Client: The target is a C40 family peptidase from Leptotrichia: MTSSGAASTAVRDQIISFAQTKLGSPYVWGATGPNTFDCSGFVGYVFKKAANVSLPRVSSSQATFKPRISSMNMTKGDLVFFETTGKGRISHVGIYMGNRQFIHASSGSRRVTVSSLDSNFYNKTFRWAINPFSS

The starting binder is a nanobody: QVQLVESGGGLVQAGGSLRLSCAASGFTGSINAWAWYRQAPGKEREWVAAIVPSTGLTRYADSVKGRFTISRDNAKNTVYLQMNSLKPEDTAVYYCNVLILGRNGNYETYWGQGTQVTVSA

Modelled complex:
């Protein structure tokens, strides 16, 4: 059940379950679904379809449209952001699944997949999270 | 009233096998995704496997890849998890999860009550 001002556990579960219907979908730069995605296009598609929430199109805008939260305060359904190019700005986004796992469209894996925040690459490149439902 | 019923858990020695089932009933619309999750004592619930019932496409967590197989029977609205080569670290309560697209066009998710799997050394 949704409470005022915040998404319920059920809506967050819906987002994660819907994201899983796209596992294995190819990564394609600029794609926003329904069958191919880039990182921010995947997240945008999932939130729109599963929760009727519109997100900014690019990951750098997704990373700033709500207040930042640290990895210590993440809950499932939050967005996780990474700087993966070395250029000092957010370049990658995924959906937190809990237990240090996130689902994302990965250019490295060339598909929608589940990865760990504890891997060397994503641990090093992680920057912050966003609760997309915060006020 | 949507109901999910898990079965098939139990006690097994390391190296053994178990098959979990989860049957959905009491819904309208279509099942769009199944997943299995597990929760060990003192740990957060973790995703284990997922299947897209319309295509049969499957994905697995790295910790179970090659040992576990998720499958479904669409006619019975049932998902399965075949667990082979079980290890003590697979000990957990296993939960099924379903995403349903209702006839009204809304998505909803549901969880089973869980079934205990215990793997002894």
């Amino acid at each position: 059940m949704t409470s005022s001002g915040a998404a319920s556990t059920a809506v967050r579960d819906q987002i994660i379950s819907f994201a899983q219907t796209k596992l294995g979908s190819p990564y394609v730069w600029g794609a926003t679904g329904p069958n191919t995605f880039d990182c921010s296009g995947f997240v945008g598609y999932v939130f729109k379809k599963a929760a009727n929430v519109s997100l900014p199109r690019v990951s750098s805008s997704q990373a700033t449209f709500k207040p930042r939260i640290s990895s210590m305060n993440m809950t499932k359904g939050d967005l996780v952001f990474f700087e993966t190019t070395g250029k000092g700005r957010i370049s990658h986004v995924g959906i937190y699944m809990g237990n240090r796992q996130f689902i994302h469209a990965s250019s490295g894996s060339r598909r929608v997949t589940v990865s760990s925040l504890d891997s060397n690459f994503y641990n090093k490149t992680f920057r912050w999270a966003i609760n997309p439902f915060s006020s | 009233q949507v109901q999910l019923v898990e079965s098939g858990g139990g006690l097994v020695q390391a190296g053994g096998s178990l098959r979990l089932s989860c049957a959905a009933s009491g819904f309208t619309g279509s099942i769009n995704a199944w997943a299995w999750y597990r929760q060990a004592p003192g740990k957060e619930r973790e995703w284990v496997a997922a299947i897209v019932p319309s295509t049969g496409l499957t994905r697995y967590a790295d910790s179970v890849k090659g040992r576990f197989t998720i499958s479904r029977d669409n006619a019975k609205n049932t998902v399965y998890l075949q667990m082979n080569s079980l290890k003590p670290e697979d000990t957990a309560v296993y939960y099924c999860n379903v995403l349903i697209l209702g006839r009204n066009g809304n998505y909803e998710t549901y969880w089973g009550q869980g079934t205990q799997v215990t793997v002894s050394a």

Where does it sit?

Consultant: Its CDRs lie along the target helix bearing D13, Q14, S17, F18, Q20 and T21, and reach the following loop at L23. Its framework meets target M97, N99, Q101 and V114. Numbering is sequential along each chain, with no antibody scheme. All structures and binding outcomes here are computed rather than measured.

Client: Binder V52, in CDR2, rests against target T21. Is the V52I variant predicted to bind more strongly or more weakly than the starting design?

Consultant: More weakly, so the starting design remains the running best. Isoleucine still meets T21. Its extra carbon may fit less comfortably, but the contacts do not explain the loss.

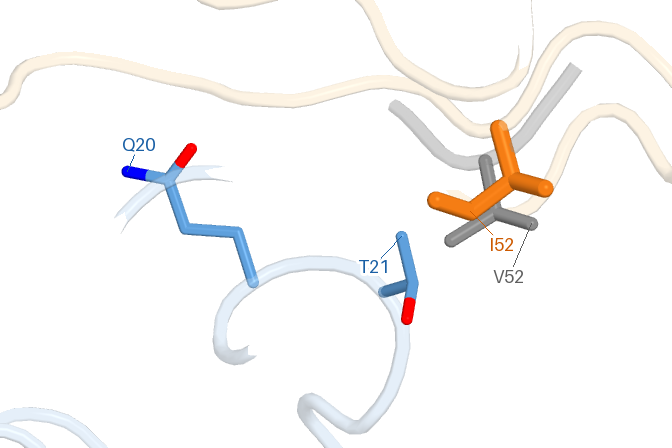
V52I is shown with the old side chain in gray, the new one in orange, and target Q20 and T21 in blue. In every panel, a dashed line is a polar contact in that particular model; some don't hold up in repeat predictions, and the text doesn't count them.

Client: Binder N32, in CDR1, only grazes target T21. Does N32K gain or lose affinity?

Consultant: It gains predicted affinity and becomes the running best. Lysine also just grazes T21, so no new contact accounts for the improvement.

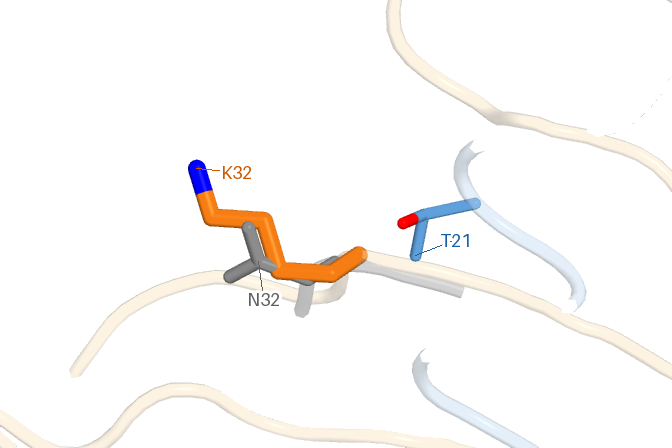
N32K is shown beside target T21.

Client: If that lysine, with its faint touch on target T21, underwent the replacement K32S, would binding suffer?

Consultant: Yes, predicted binding would suffer badly, so K32 stays. Serine brushes T21 too. Lysine's charge or length may offer something asparagine and serine lack, though that is only an inference.

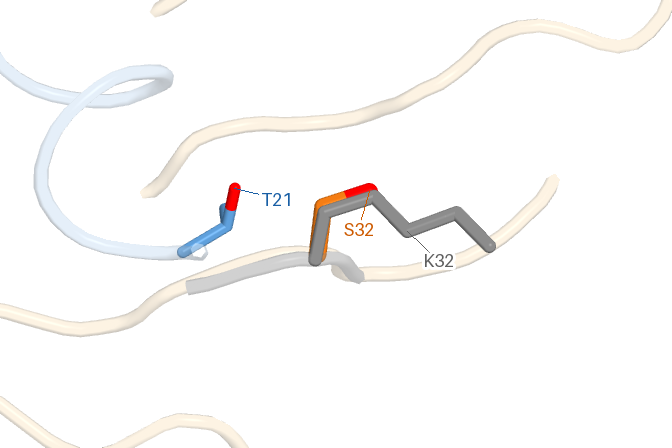
K32S is shown beside target T21.

Client: Binder T55, in CDR2, has no consistent contact with the target. Is T55K enhancing, neutral or detrimental?

Consultant: Enhancing, by prediction, and it joins K32 in the running best. The lysine hydrogen-bonds to target S25 and the backbone of L23, probably because it spans a gap that threonine cannot. Elsewhere, binder W47 gains a hydrogen bond to target Q20.

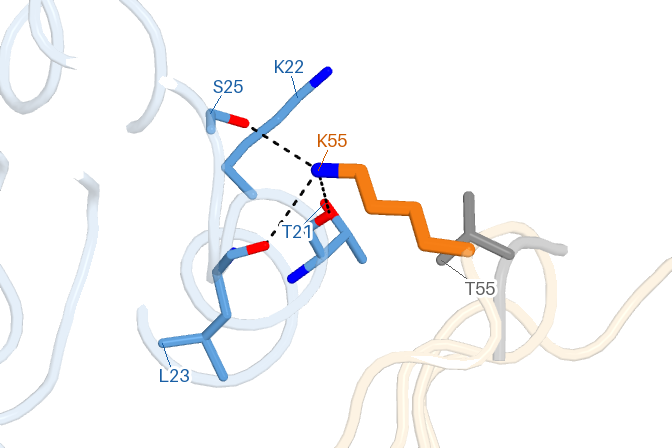
T55K is shown with target T21, K22, L23 and S25.

Client: Binder T109, in CDR3, sits against target D13 and Q14. Is the T109H variant stronger or weaker than the running best?

Consultant: Far weaker in the prediction, so T109 stays. The variant cannot be placed reliably on the target, leaving no contacts to interpret. The histidine ring may be too bulky to sit against the helix.

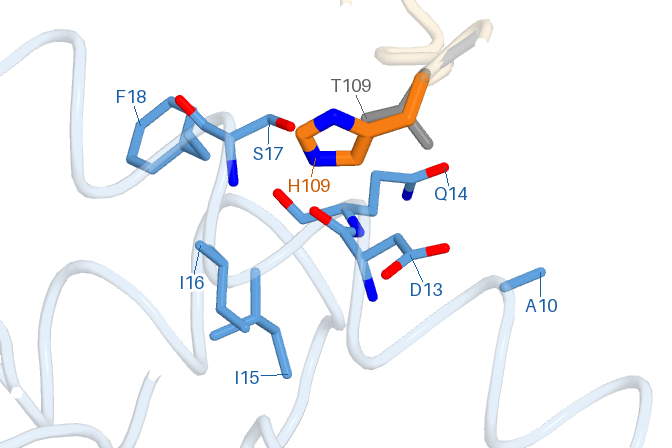
T109H is laid onto the earlier design's pose, with target A10 and D13 through F18.

Client: Binder A33, in CDR1, scarcely reaches target S17 and T21. Does A33V gain or lose affinity?

Consultant: It gains computed affinity and is carried forward with K32 and K55. Valine nestles against target Q20 and T21. Its two extra methyl groups likely fill space that alanine leaves open beside the helix.

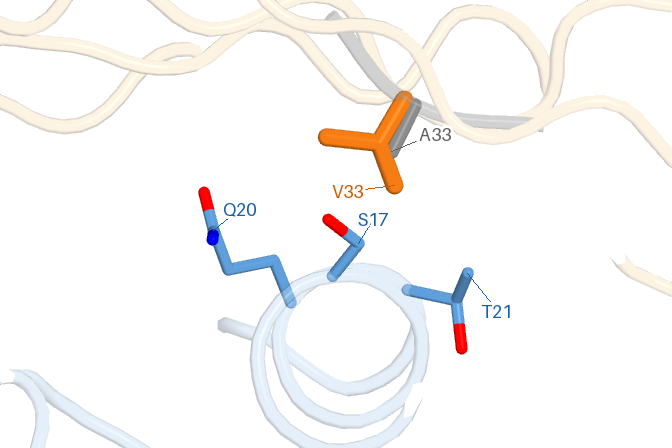
A33V is shown with target S17, Q20 and T21.

Client: Binder K55 now hydrogen-bonds to target S25 and the backbones of T21 and L23. If K55G were made, would binding suffer?

Consultant: Yes, modelled binding would suffer, and K55 is kept. Glycine holds no stable contact. Like threonine, it lacks a long arm ending in hydrogen-bond donors, which supports the idea that reach matters here.

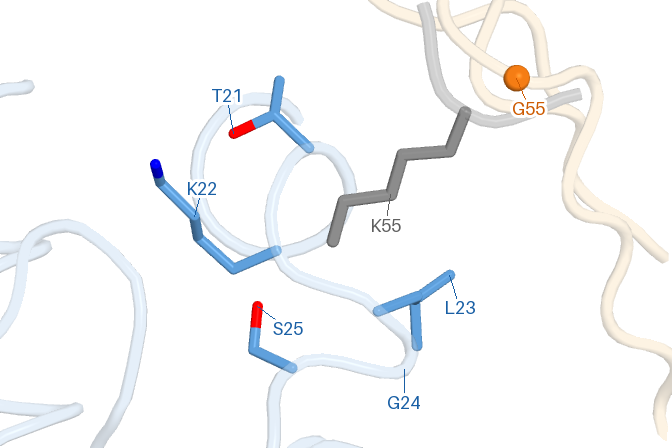
K55G is shown with target T21 through S25.

Client: Binder Y107, in CDR3, leans on target F18. How would you classify Y107W?

Consultant: Neutral for predicted affinity, so the running best keeps tyrosine. Tryptophan lies against both F18 and Q14 of the target. Either aromatic side chain seems to suit the phenylalanine, and the larger surface brings no clear benefit.

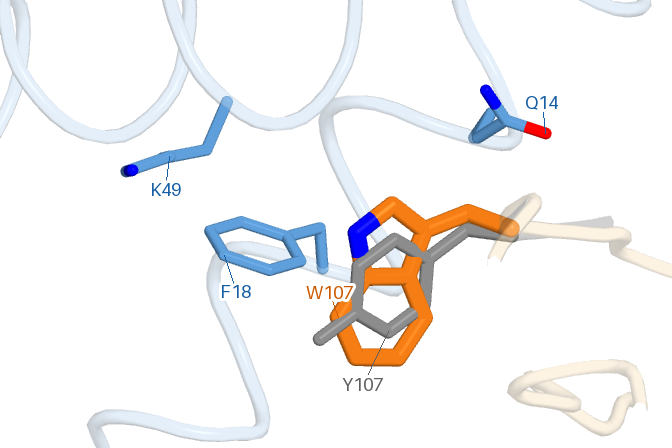
Y107W is shown with target Q14, F18 and K49.

Client: Next door, binder E108 just brushes target Q14. Is the E108R variant a stronger or weaker binder?

Consultant: Neither; it is predicted to be about on par, and is not adopted. Arginine touches Q14 just as lightly. Since reversing the charge does so little, this side chain probably contributes little to the interface.

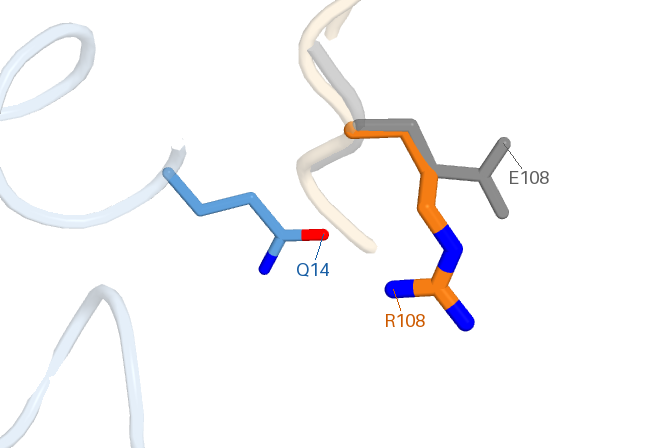
E108R is shown beside target Q14.

Client: Starting from the same glutamate at the fringe of target Q14, does E108W gain or lose affinity?

Consultant: Neither; expected affinity is conserved, and E108 stays. Even tryptophan only skims Q14, suggesting that added bulk finds little to rest on here.

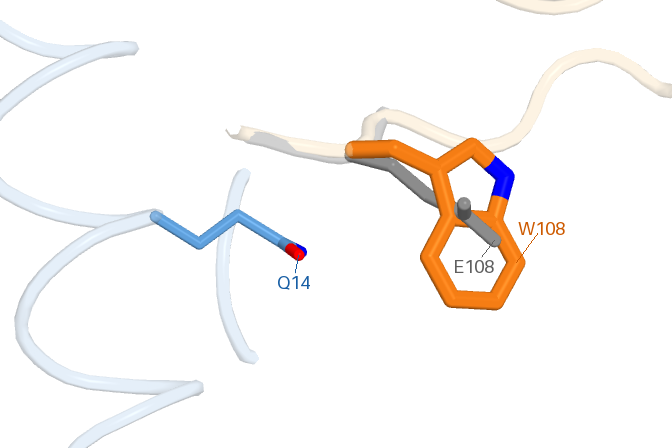
E108W is shown beside target Q14.

Client: With V33 in place, binder T109 rests on target Q14. If T109H were made in this background, would binding suffer?

Consultant: Yes, severely, according to the prediction, and threonine is retained. Histidine hydrogen-bonds to target T113 and the backbone of V114, a different patch from the helix. That suggests the binder has shifted to accommodate the ring. New hydrogen bonds need not help if they cost the original fit.

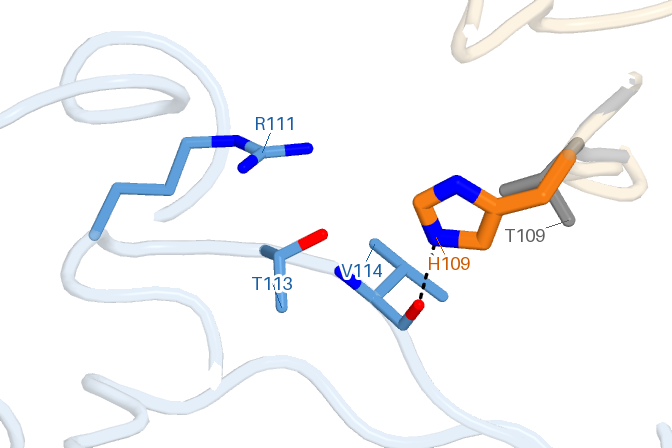
T109H is shown with the old binder laid onto the new pose, near target R111, T113 and V114.

Client: Binder R59, in CDR2, lies against target L23 and near the similarly positive R111. Is R59Y enhancing, neutral or detrimental?

Consultant: Neutral as modelled, so R59 remains. Tyrosine removes the charge pairing, keeps the L23 contact and hydrogen-bonds to that residue's backbone. However, binder K55 loses its bond to target S25, and binder L57 comes off L23. The gains and losses plausibly cancel.

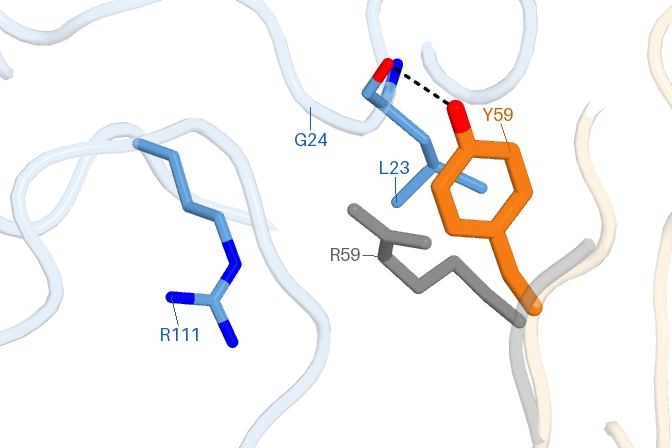
R59Y is shown with target L23, G24 and R111.

Client: Back at binder E108, with its glancing contact on target Q14, is the E108N variant stronger or weaker?

Consultant: Neither; predicted binding is about level, and the running best is unchanged. Asparagine hardly meets Q14 either. Acidic, basic, aromatic and neutral polar side chains all fare alike, as one would expect at a peripheral position.

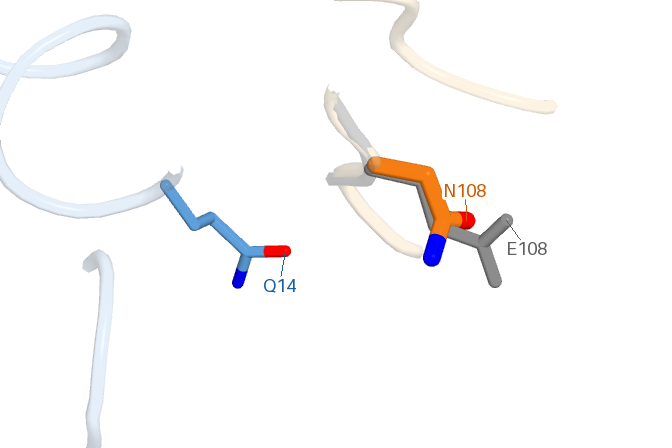
E108N is shown beside target Q14.

Client: Binder Y107 still rests on target F18. Does Y107K gain or lose affinity?

Consultant: It loses a great deal of predicted affinity, so Y107 stays. Lysine still contacts F18, and its backbone hydrogen-bonds to target Q14, so the contacts alone do not explain the drop. Since tyrosine and tryptophan both serve, the likely need is a broad aromatic face, which a flexible, charged chain cannot supply.

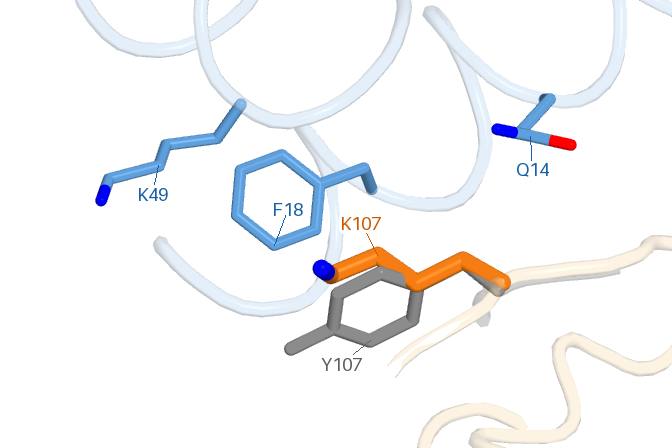
Y107K is shown with target Q14, F18 and K49.

Client: Binder V52 still sits against target T21. If V52I were made alongside K32, V33 and K55, would binding suffer?

Consultant: No, it is expected to hold steady, though valine is kept. Isoleucine now settles on target L23 instead, while binder L57 loses its contact there, perhaps an even trade. The same replacement sets back the starting design, so its effect appears to depend on its neighbours.

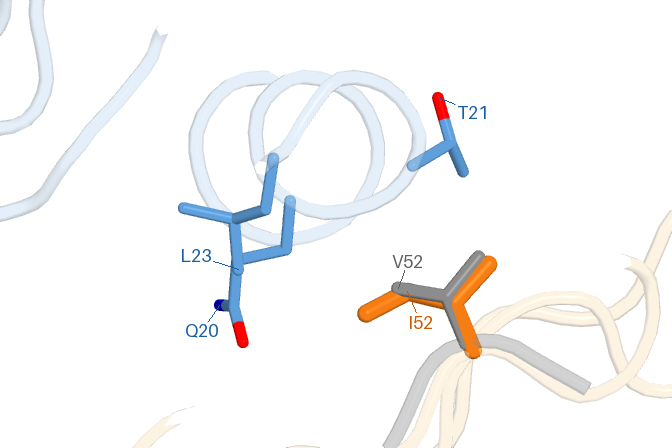
V52I is shown with target Q20, T21 and L23.

Client: Binder L101, in CDR3, makes no lasting contact with the target. How would you classify L101R?

Consultant: Neutral for computed affinity, and it is not carried forward. Arginine finds no partner either, probably because this part of the loop lies too far from the target.

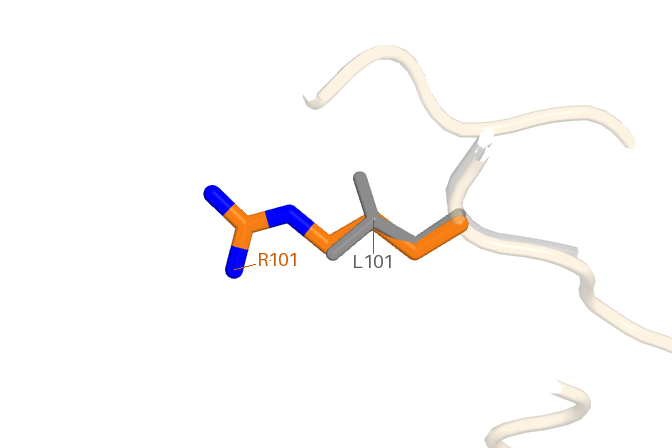
L101R is shown with no target residue close enough to draw.

Client: Binder N97, in CDR3, hydrogen-bonds to target S17. Is the N97L variant stronger or weaker than the running best?

Consultant: Much weaker by prediction, so N97 stays. No dependable binding arrangement emerges. Leucine is similar in size, but its side chain cannot hydrogen-bond, so it may leave the serine hydroxyl without a partner inside the interface.

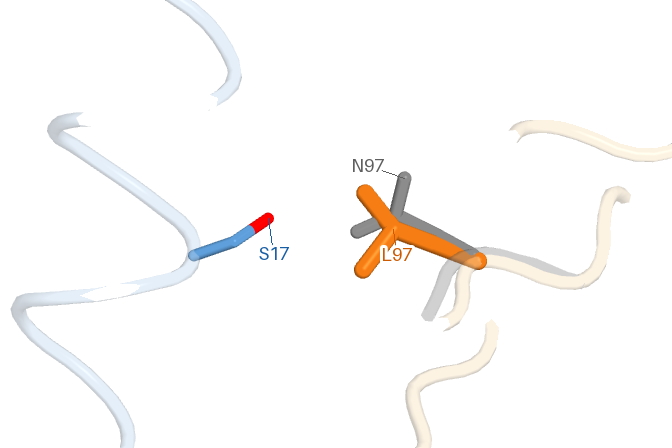
N97L is laid onto the earlier design's pose, beside target S17.

Client: Which design comes out best overall?

Consultant: The one carrying N32K, A33V and T55K. It is predicted to bind far better than the starting design, and its interface is modelled with confidence.

Its sequence is: QVQLVESGGGLVQAGGSLRLSCAASGFTGSIKVWAWYRQAPGKEREWVAAIVPSKGLTRYADSVKGRFTISRDNAKNTVYLQMNSLKPEDTAVYYCNVLILGRNGNYETYWGQGTQVTVSA

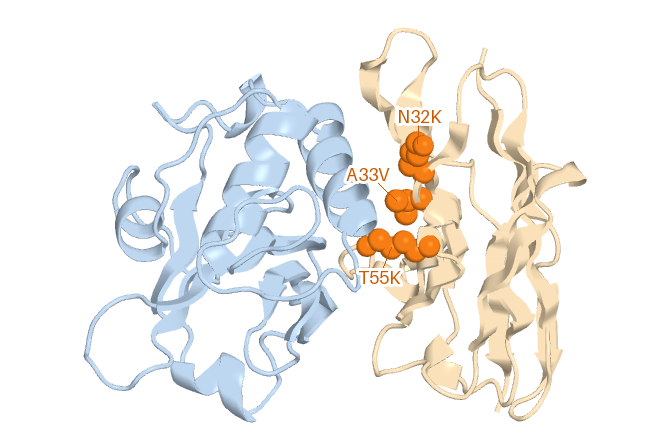
The whole final complex is shown with the target in pale blue, the binder in pale orange, and side chains that differ from the start as orange spheres.

Client: What does this target want from a binder?

Consultant: The predictions favor a close fit along the target helix: a hydrogen-bonding asparagine at binder position 97 for target S17, an aromatic side chain at 107 for F18, a compact threonine at 109 beside Q14, and valine at 33 against Q20 and T21. They favor lysine at binder position 55, reaching the target loop at L23 and S25, and at 32, for reasons the contacts leave open.

Binder L99 and framework residues Y37, E44, E46, W47 and W111 also form part of the modelled interface, though no variant tests them. The replacements tried at binder positions 52, 59, 101 and 108 offer no predicted gain. The choices to avoid are leucine at 97, lysine at 107, histidine at 109, and trading the lysines at 32 and 55 for short side chains.